# Designing a minibinder for an Oleiphilus nucleotidyltransferase domain protein

The target is a polymerase beta nucleotidyltransferase domain-containing protein from an unclassified Oleiphilus.

Target sequence: MENSELVSLIKQHLPSVKLIYLFGSRATNEARPSSDWDIAVMAEKKIPVSTLWELKELLANTCCAEVDLIDLLQSTTVLNVQIIERGQLLYDACDAAMSFETRVLSMYGRLQEGREDIMTDFVAQLKGMKHG

Starting minibinder: GPAERERFRNAQIMARRAIRIARRLLAKGDGNDPDKQRVRRVMDQVIAIKDDPAKYDELYRLIMLLLDLIIYVIKRDAQ

Here is the predicted structure of the unmutated complex.
Amino acid sequence: MENSELVSLIKQHLPSVKLIYLFGSRATNEARPSSDWDIAVMAEKKIPVSTLWELKELLANTCCAEVDLIDLLQSTTVLNVQIIERGQLLYDACDAAMSFETRVLSMYGRLQEGREDIMTDFVAQLKGMKHG
Amino acid sequence: GPAERERFRNAQIMARRAIRIARRLLAKGDGNDPDKQRVRRVMDQVIAIKDDPAKYDELYRLIMLLLDLIIYVIKRDAQ
Repeated sequence: MENSELVSLIKQHLPSVKLIYLFGSRATNEARPSSDWDIAVMAEKKIPVSTLWELKELLANTCCAEVDLIDLLQSTTVLNVQIIERGQLLYDACDAAMSFETRVLSMYGRLQEGREDIMTDFVAQLKGMKHG
Repeated sequence: GPAERERFRNAQIMARRAIRIARRLLAKGDGNDPDKQRVRRVMDQVIAIKDDPAKYDELYRLIMLLLDLIIYVIKRDAQ
């Protein structure tokens, strides 16, 4: 599966999509042929769970691999920072990535500024959840 | 300790990404935009200190300022 084919399939089935990121092992050149596809998307509005499920199944059938598909608007700020940091931007409608990434980073910074004790506990919990 | 190291690493991640966004913003248009000149100056300050753990508080404040300036320019240009 080429990245351009992946983008085309997503756009066909989710015409309102504004952002597509590839993350995980395929974004960091650590993937094996059997590795999962880790994909994050953003549309104008939160994507209905049934739509995400249908798209996930379509992509999995086409890739012949497991697909983890997330909606950036329904994901956590911490995961979104990880996707921005380590992921690969595949599709960006009208510079939506610049606004999205700046807002995510600003939200992340405000959480640290006002909730240092909570953030310390949160970061410790995330160390137990880290992926390669 | 471990918490301080993790906070600094998180700030470095934020700094690296904020710099990348700022560079994309600054690549648009000409060099005569005073608001973008301010973005560049703050970005350069972040770059200068982002790898010094002793300057964590200053780094954090500069990152937040840089993000605010980027948001301001984005909103200005959207009008």

All structures and binding effects described here are computed predictions, not measurements.

## Helices 1 and 3 against the target's Thr102 to Glu113 stretch

The first design carries Arg17Trp/Leu67His. In the starting binder, our first incumbent, Arg17 on helix 1 rests against target Ile84, Glu85 and Leu105 and hydrogen-bonds to the Glu85 backbone. Leu67 on helix 3 sits against target Thr102 and Leu105. With both replaced, the predicted grip loosens sharply. No reliable bound structure emerges, and the loss cannot be pinned on either mutation.

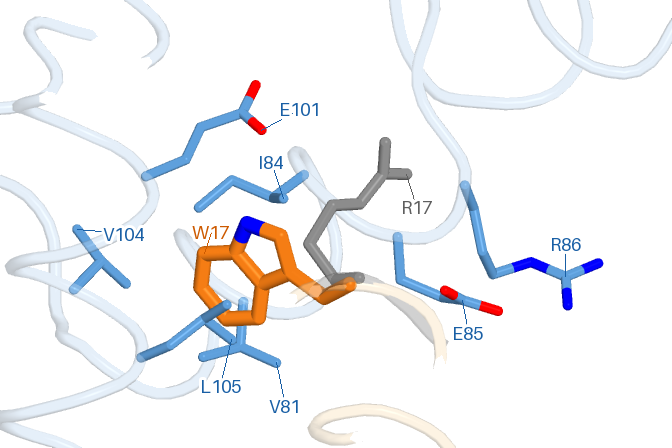
Arg17Trp overlaid on the earlier pose, with the old side chain gray, the new one orange and target residues, including Ile84, Glu85 and Leu105, blue. These views use one predicted model apiece and draw its polar contacts as dashes; some don't hold up in repeat predictions, and the text doesn't count them.

Leu67Met alone changes that same contact with target Thr102 and Leu105. It makes for a far worse predicted binder. Methionine keeps both partners and adds target Ser106, while binder Ile74 gains target Ser99 and binder Asn10 loses target Tyr108. Compact, branched leucine may fit here better than a flexible chain.

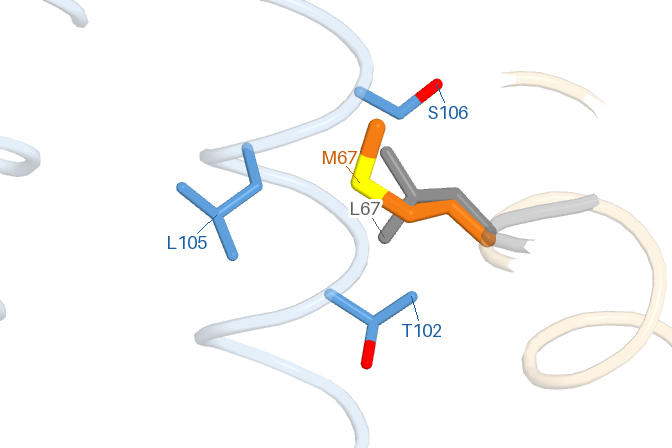
Leu67Met beside target Thr102, Leu105 and Ser106, with the old binder overlaid on the new pose.

Tyr60Lys/Leu67Asn replaces the same leucine along with a helix 3 tyrosine, which lies against target Gly109 and Glu113 and hydrogen-bonds to the Gly109 backbone. Placed in the incumbent, the pair seems highly unfavorable to predicted binding. The binder cannot be positioned with confidence. Losing hydrophobic surface at both sites is a plausible cause.

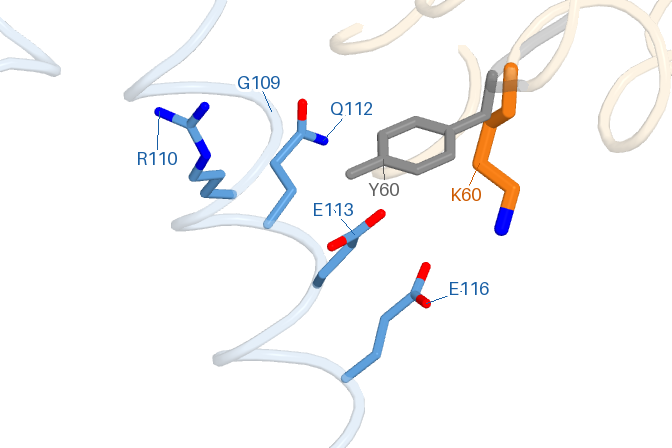
Tyr60Lys near target Gly109, Gln112 and Glu113.

Ile71Leu alters a helix 3 residue that touches target Thr102. Relative to the incumbent, predicted binding improves, and the mutation is carried forward. Leucine still touches Thr102, perhaps more comfortably with its branch farther from the backbone. Binder Ile74 gains target Ser99 and binder Asn10 loses target Tyr108, just as with Leu67Met, so those shifts alone explain neither result.

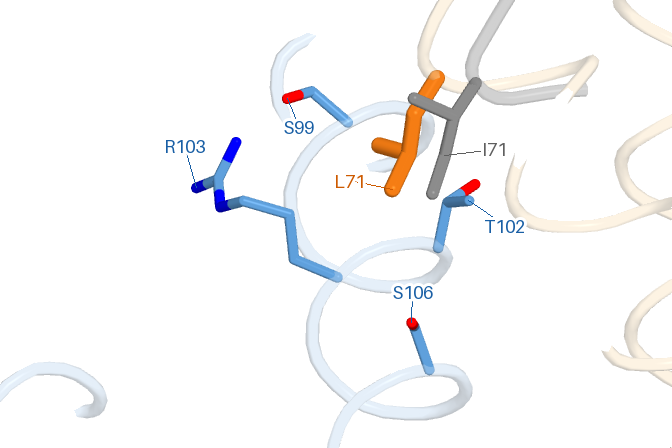
Ile71Leu among target Ser99, Thr102, Arg103 and Ser106.

## The loops and the flanks of the interface

Lys55Leu changes a binder loop residue with no lasting target contact. The variant is predicted to bind about as strongly as the incumbent, so Lys55 stays. Leucine finds no partner either, which probably explains the indifference.

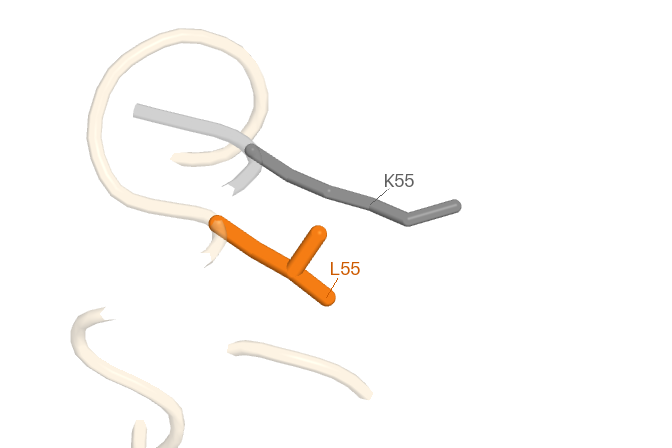
Lys55Leu, with no target residue near enough to show.

Next comes Leu25Arg/Tyr60Ser. In the incumbent, Leu25 on helix 1 leans on target Met98, and Tyr60 covers target Gly109. Under these mutations, the interface is expected to become much weaker. Arginine still reaches Met98, but serine loses touch with the target, and binder Met14 trades target Gly109 for Leu105. The missing ring, the new charge beside a methionine, or both could be responsible.

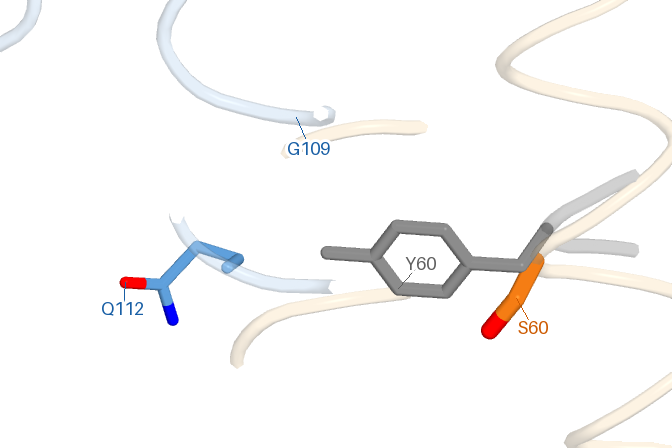
Tyr60Ser opposite target Gly109 and Gln112.

Ile13Leu swaps a helix 1 side chain that only grazes target Glu85. The predicted grip stays about as it was, and the mutation is not kept. Leucine's contact is just as faint, suggesting that shape matters little here. Binder Arg17 gains a hydrogen bond to the backbone of target Ile84, with no evident benefit.

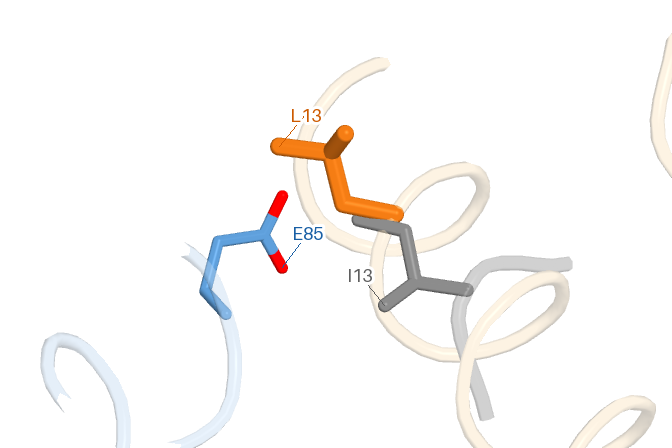
Ile13Leu next to target Glu85.

Arg24Pro/Lys28Arg changes residues in helix 1 and the following loop, each salt-bridged to target Asp95. It makes for an essentially unchanged predicted binder, and the incumbent stands. Proline has no steady contact, while Arg28 preserves its bridge. That pairing may be enough, although opposing effects of the mutations could also cancel.

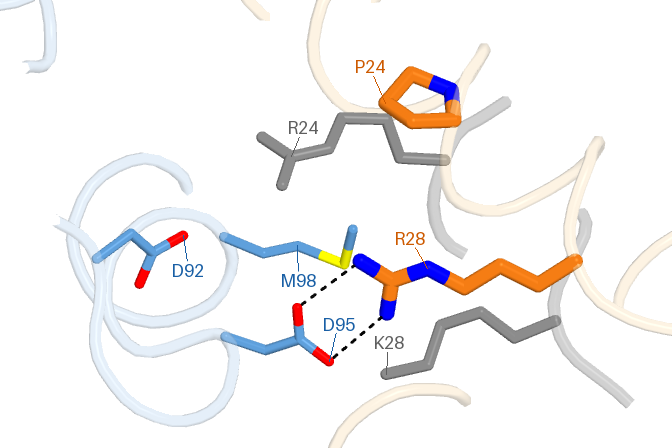
Arg24Pro/Lys28Arg near target Asp92, Asp95 and Met98.

## Around the target's Thr102, Met98 and Glu85

Ile70Ala/Leu71Phe shrinks one helix 3 residue and enlarges its neighbor, both of which press on target Thr102. In the incumbent, the pair seems strongly unfavorable to modelled binding. Phe71 still meets Thr102, but Ala70 does not. Binder Leu67 loses target Thr102 and Ser106, and binder Arg17 loses its hydrogen bond to target Glu85, although binder Ile21 picks up Thr102. A gap, excess bulk or both may be disturbing a close fit.

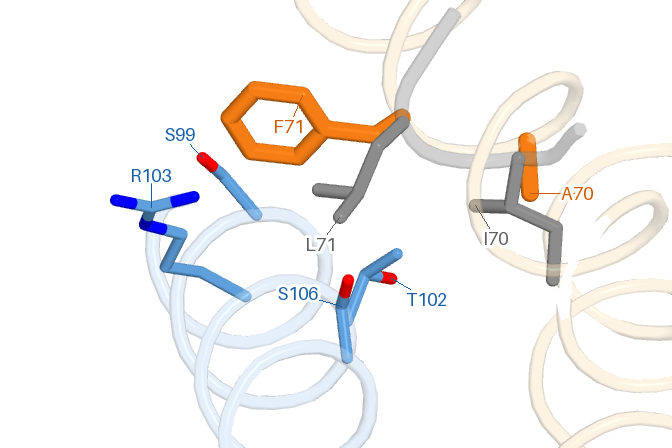
Ile70Ala/Leu71Phe around target Ser99, Thr102, Arg103 and Ser106.

Ile21Asn puts a polar amide on helix 1, where isoleucine lies against target Glu101. Computed binding improves, and this design becomes the incumbent. Asn21 hydrogen-bonds to Glu101, and both it and binder Arg24 now touch target Met98. The likely gain is that a carboxylate formerly facing hydrocarbon now has a hydrogen-bond donor there.

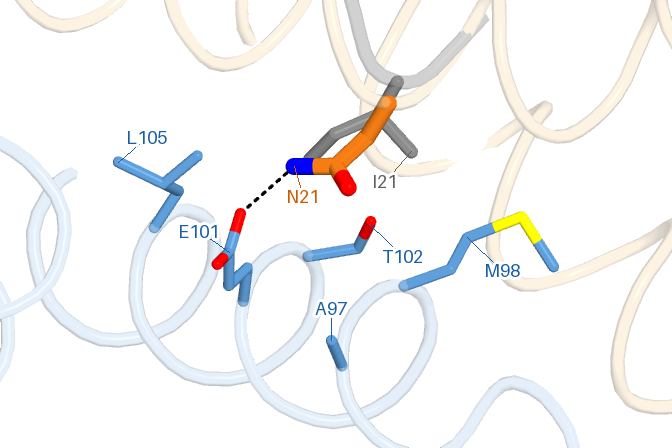
Ile21Asn among target Met98, Glu101, Thr102 and Leu105.

Leu25Tyr enlarges the binder side chain resting on target Met98. The variant is predicted to bind far less strongly than the incumbent. Tyrosine keeps that contact, but the hydrogen bond from binder Asn21 to target Glu101 disappears. The ring may be too bulky to let nearby residues settle.

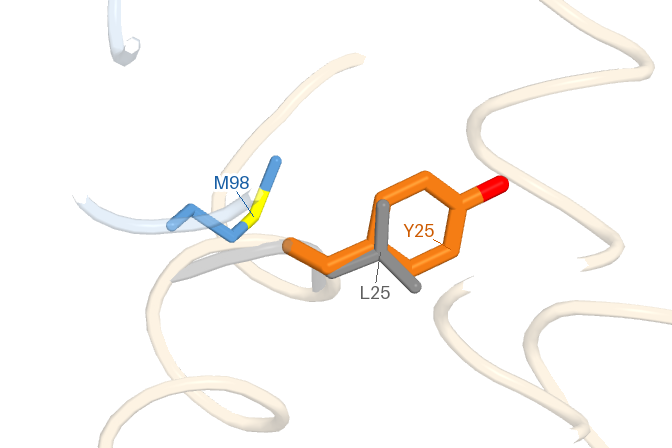
Leu25Tyr at target Met98, with the old binder overlaid on the new pose.

Ile13Thr makes position 13 smaller and more polar, at a point where the incumbent's isoleucine contacts target Glu85. The modelled interface becomes neither clearly stronger nor weaker, so Ile13 remains. Threonine touches the same glutamate. Together with Ile13Leu, this suggests a tolerant position.

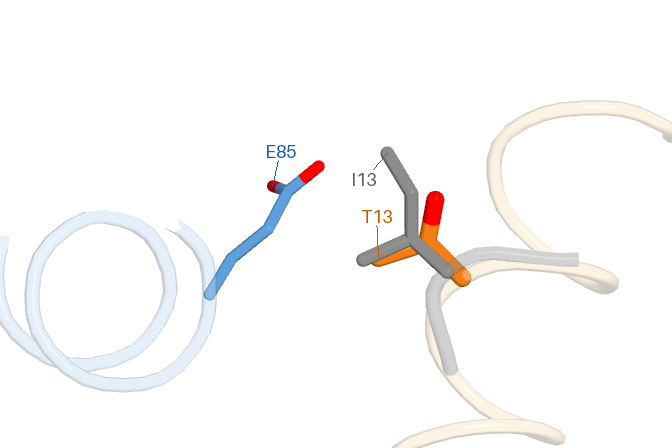
Ile13Thr next to target Glu85.

## From the target's Gly109 patch to Glu101

Arg17Gly/Tyr60Phe changes both contacting helices. Arg17 lies across target Ile84, Glu85 and Leu105 and hydrogen-bonds to the Glu85 backbone, while Tyr60 covers target Gly109 and hydrogen-bonds to its backbone. With the binder so altered, the predicted grip tightens greatly, and both mutations are carried forward.

Gly17 merely brushes target Leu105, while Phe60 spreads over target Gly109, Gln112 and Glu113. Binder Asn10 regains its packing and hydrogen bond with target Tyr108, and binder Arg16 forms a salt bridge with target Glu85. Removing the long arginine may let helix 1 seat better, and removing the hydroxyl may let the ring pack more broadly. Neither mutation is tested alone, so the credit belongs to the pair.

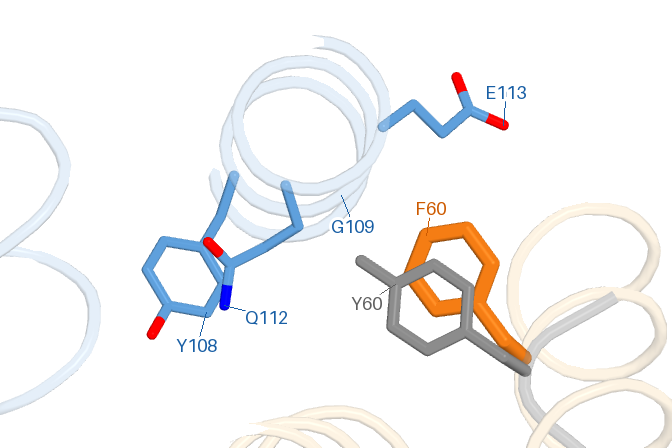
Tyr60Phe among target Tyr108, Gly109, Gln112 and Glu113.

Phe60Trp enlarges the ring covering target Gly109, Gln112 and Glu113. It makes for a comparable predicted binder, and Phe60 stays. Tryptophan keeps those contacts and hydrogen-bonds to Glu113, while binder Met14 gains target Leu105 and binder Met64 loses target Ser106. A glycine leaves open space on a helix surface, and either ring probably fills it adequately.

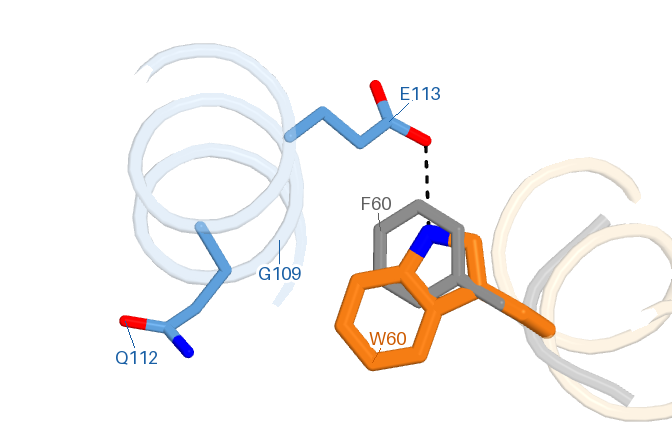
Phe60Trp over target Gly109, Gln112 and Glu113.

Asp68Leu replaces a helix 3 residue that forms a salt bridge with target Arg110. It seems inconsequential for predicted binding and is not kept. Leucine makes no lasting target contact, so the bridge apparently contributes little, as is common when water competes for the charges.

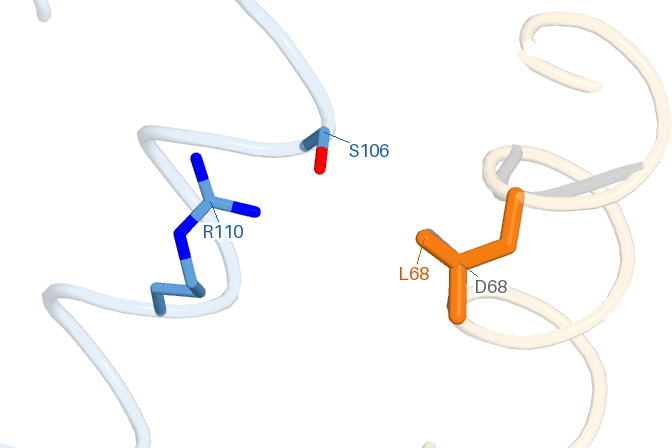
Asp68Leu near target Ser106 and Arg110.

Asn21Asp changes the binder amide that touches target Met98 and hydrogen-bonds to target Glu101. Relative to the incumbent, predicted binding deteriorates. Aspartate retains the Met98 contact but brings a negative charge close to Glu101. Since the side chains are nearly the same shape, repulsion and the lost donor are the likely causes.

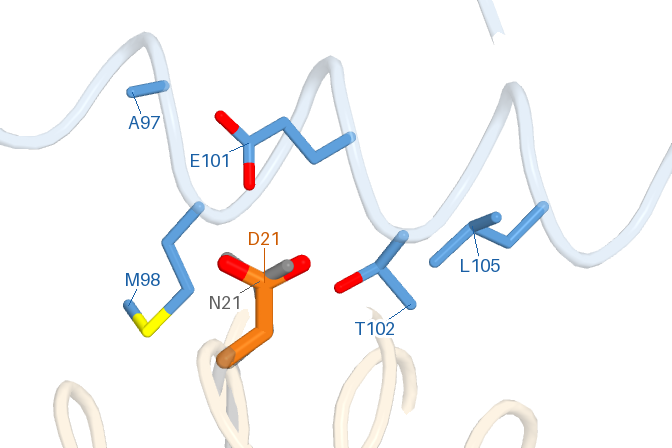
Asn21Asp beside target Met98, Glu101 and Thr102.

## The whole interface

The best design carries Arg17Gly/Ile21Asn/Tyr60Phe/Ile71Leu. It is predicted to bind far better than the start, with a confidently modelled interface.

Final sequence: GPAERERFRNAQIMARGAIRNARRLLAKGDGNDPDKQRVRRVMDQVIAIKDDPAKYDELFRLIMLLLDLILYVIKRDAQ

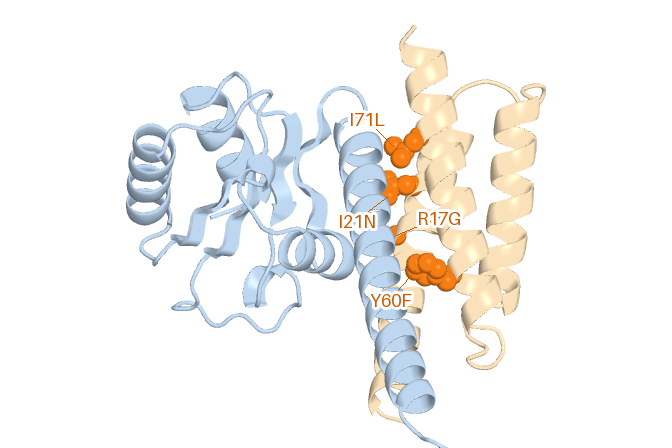
The final complex, with the target pale blue, the binder pale orange and side chains that differ from the start as orange spheres.

The predictions favor closely fitted hydrophobic side chains along the target's helical surface from Met98 to Glu113. Leucine is preferred over tyrosine at binder position 25, methionine at 67 and isoleucine at 71. Binder Ile70 joins Leu67 and Leu71 around target Thr102, and reshaping this cluster with Ile70Ala/Leu71Phe is strongly disfavored.

Over target Gly109, they favor an aromatic residue at binder position 60, with phenylalanine or tryptophan ranking best alongside Gly17. Lysine and serine at 60 look worth avoiding, though each appears only with another mutation. Facing target Glu101, binder position 21 does best with the neutral donor asparagine, ahead of hydrophobic isoleucine or acidic aspartate.

Binder positions 13, 55 and 68 tolerate the substitutions tried, and not every salt bridge needs preserving. Above all, the predictions favor snug packing at target Met98 and Thr102, a ring over Gly109, and a hydrogen-bond donor beside Glu101.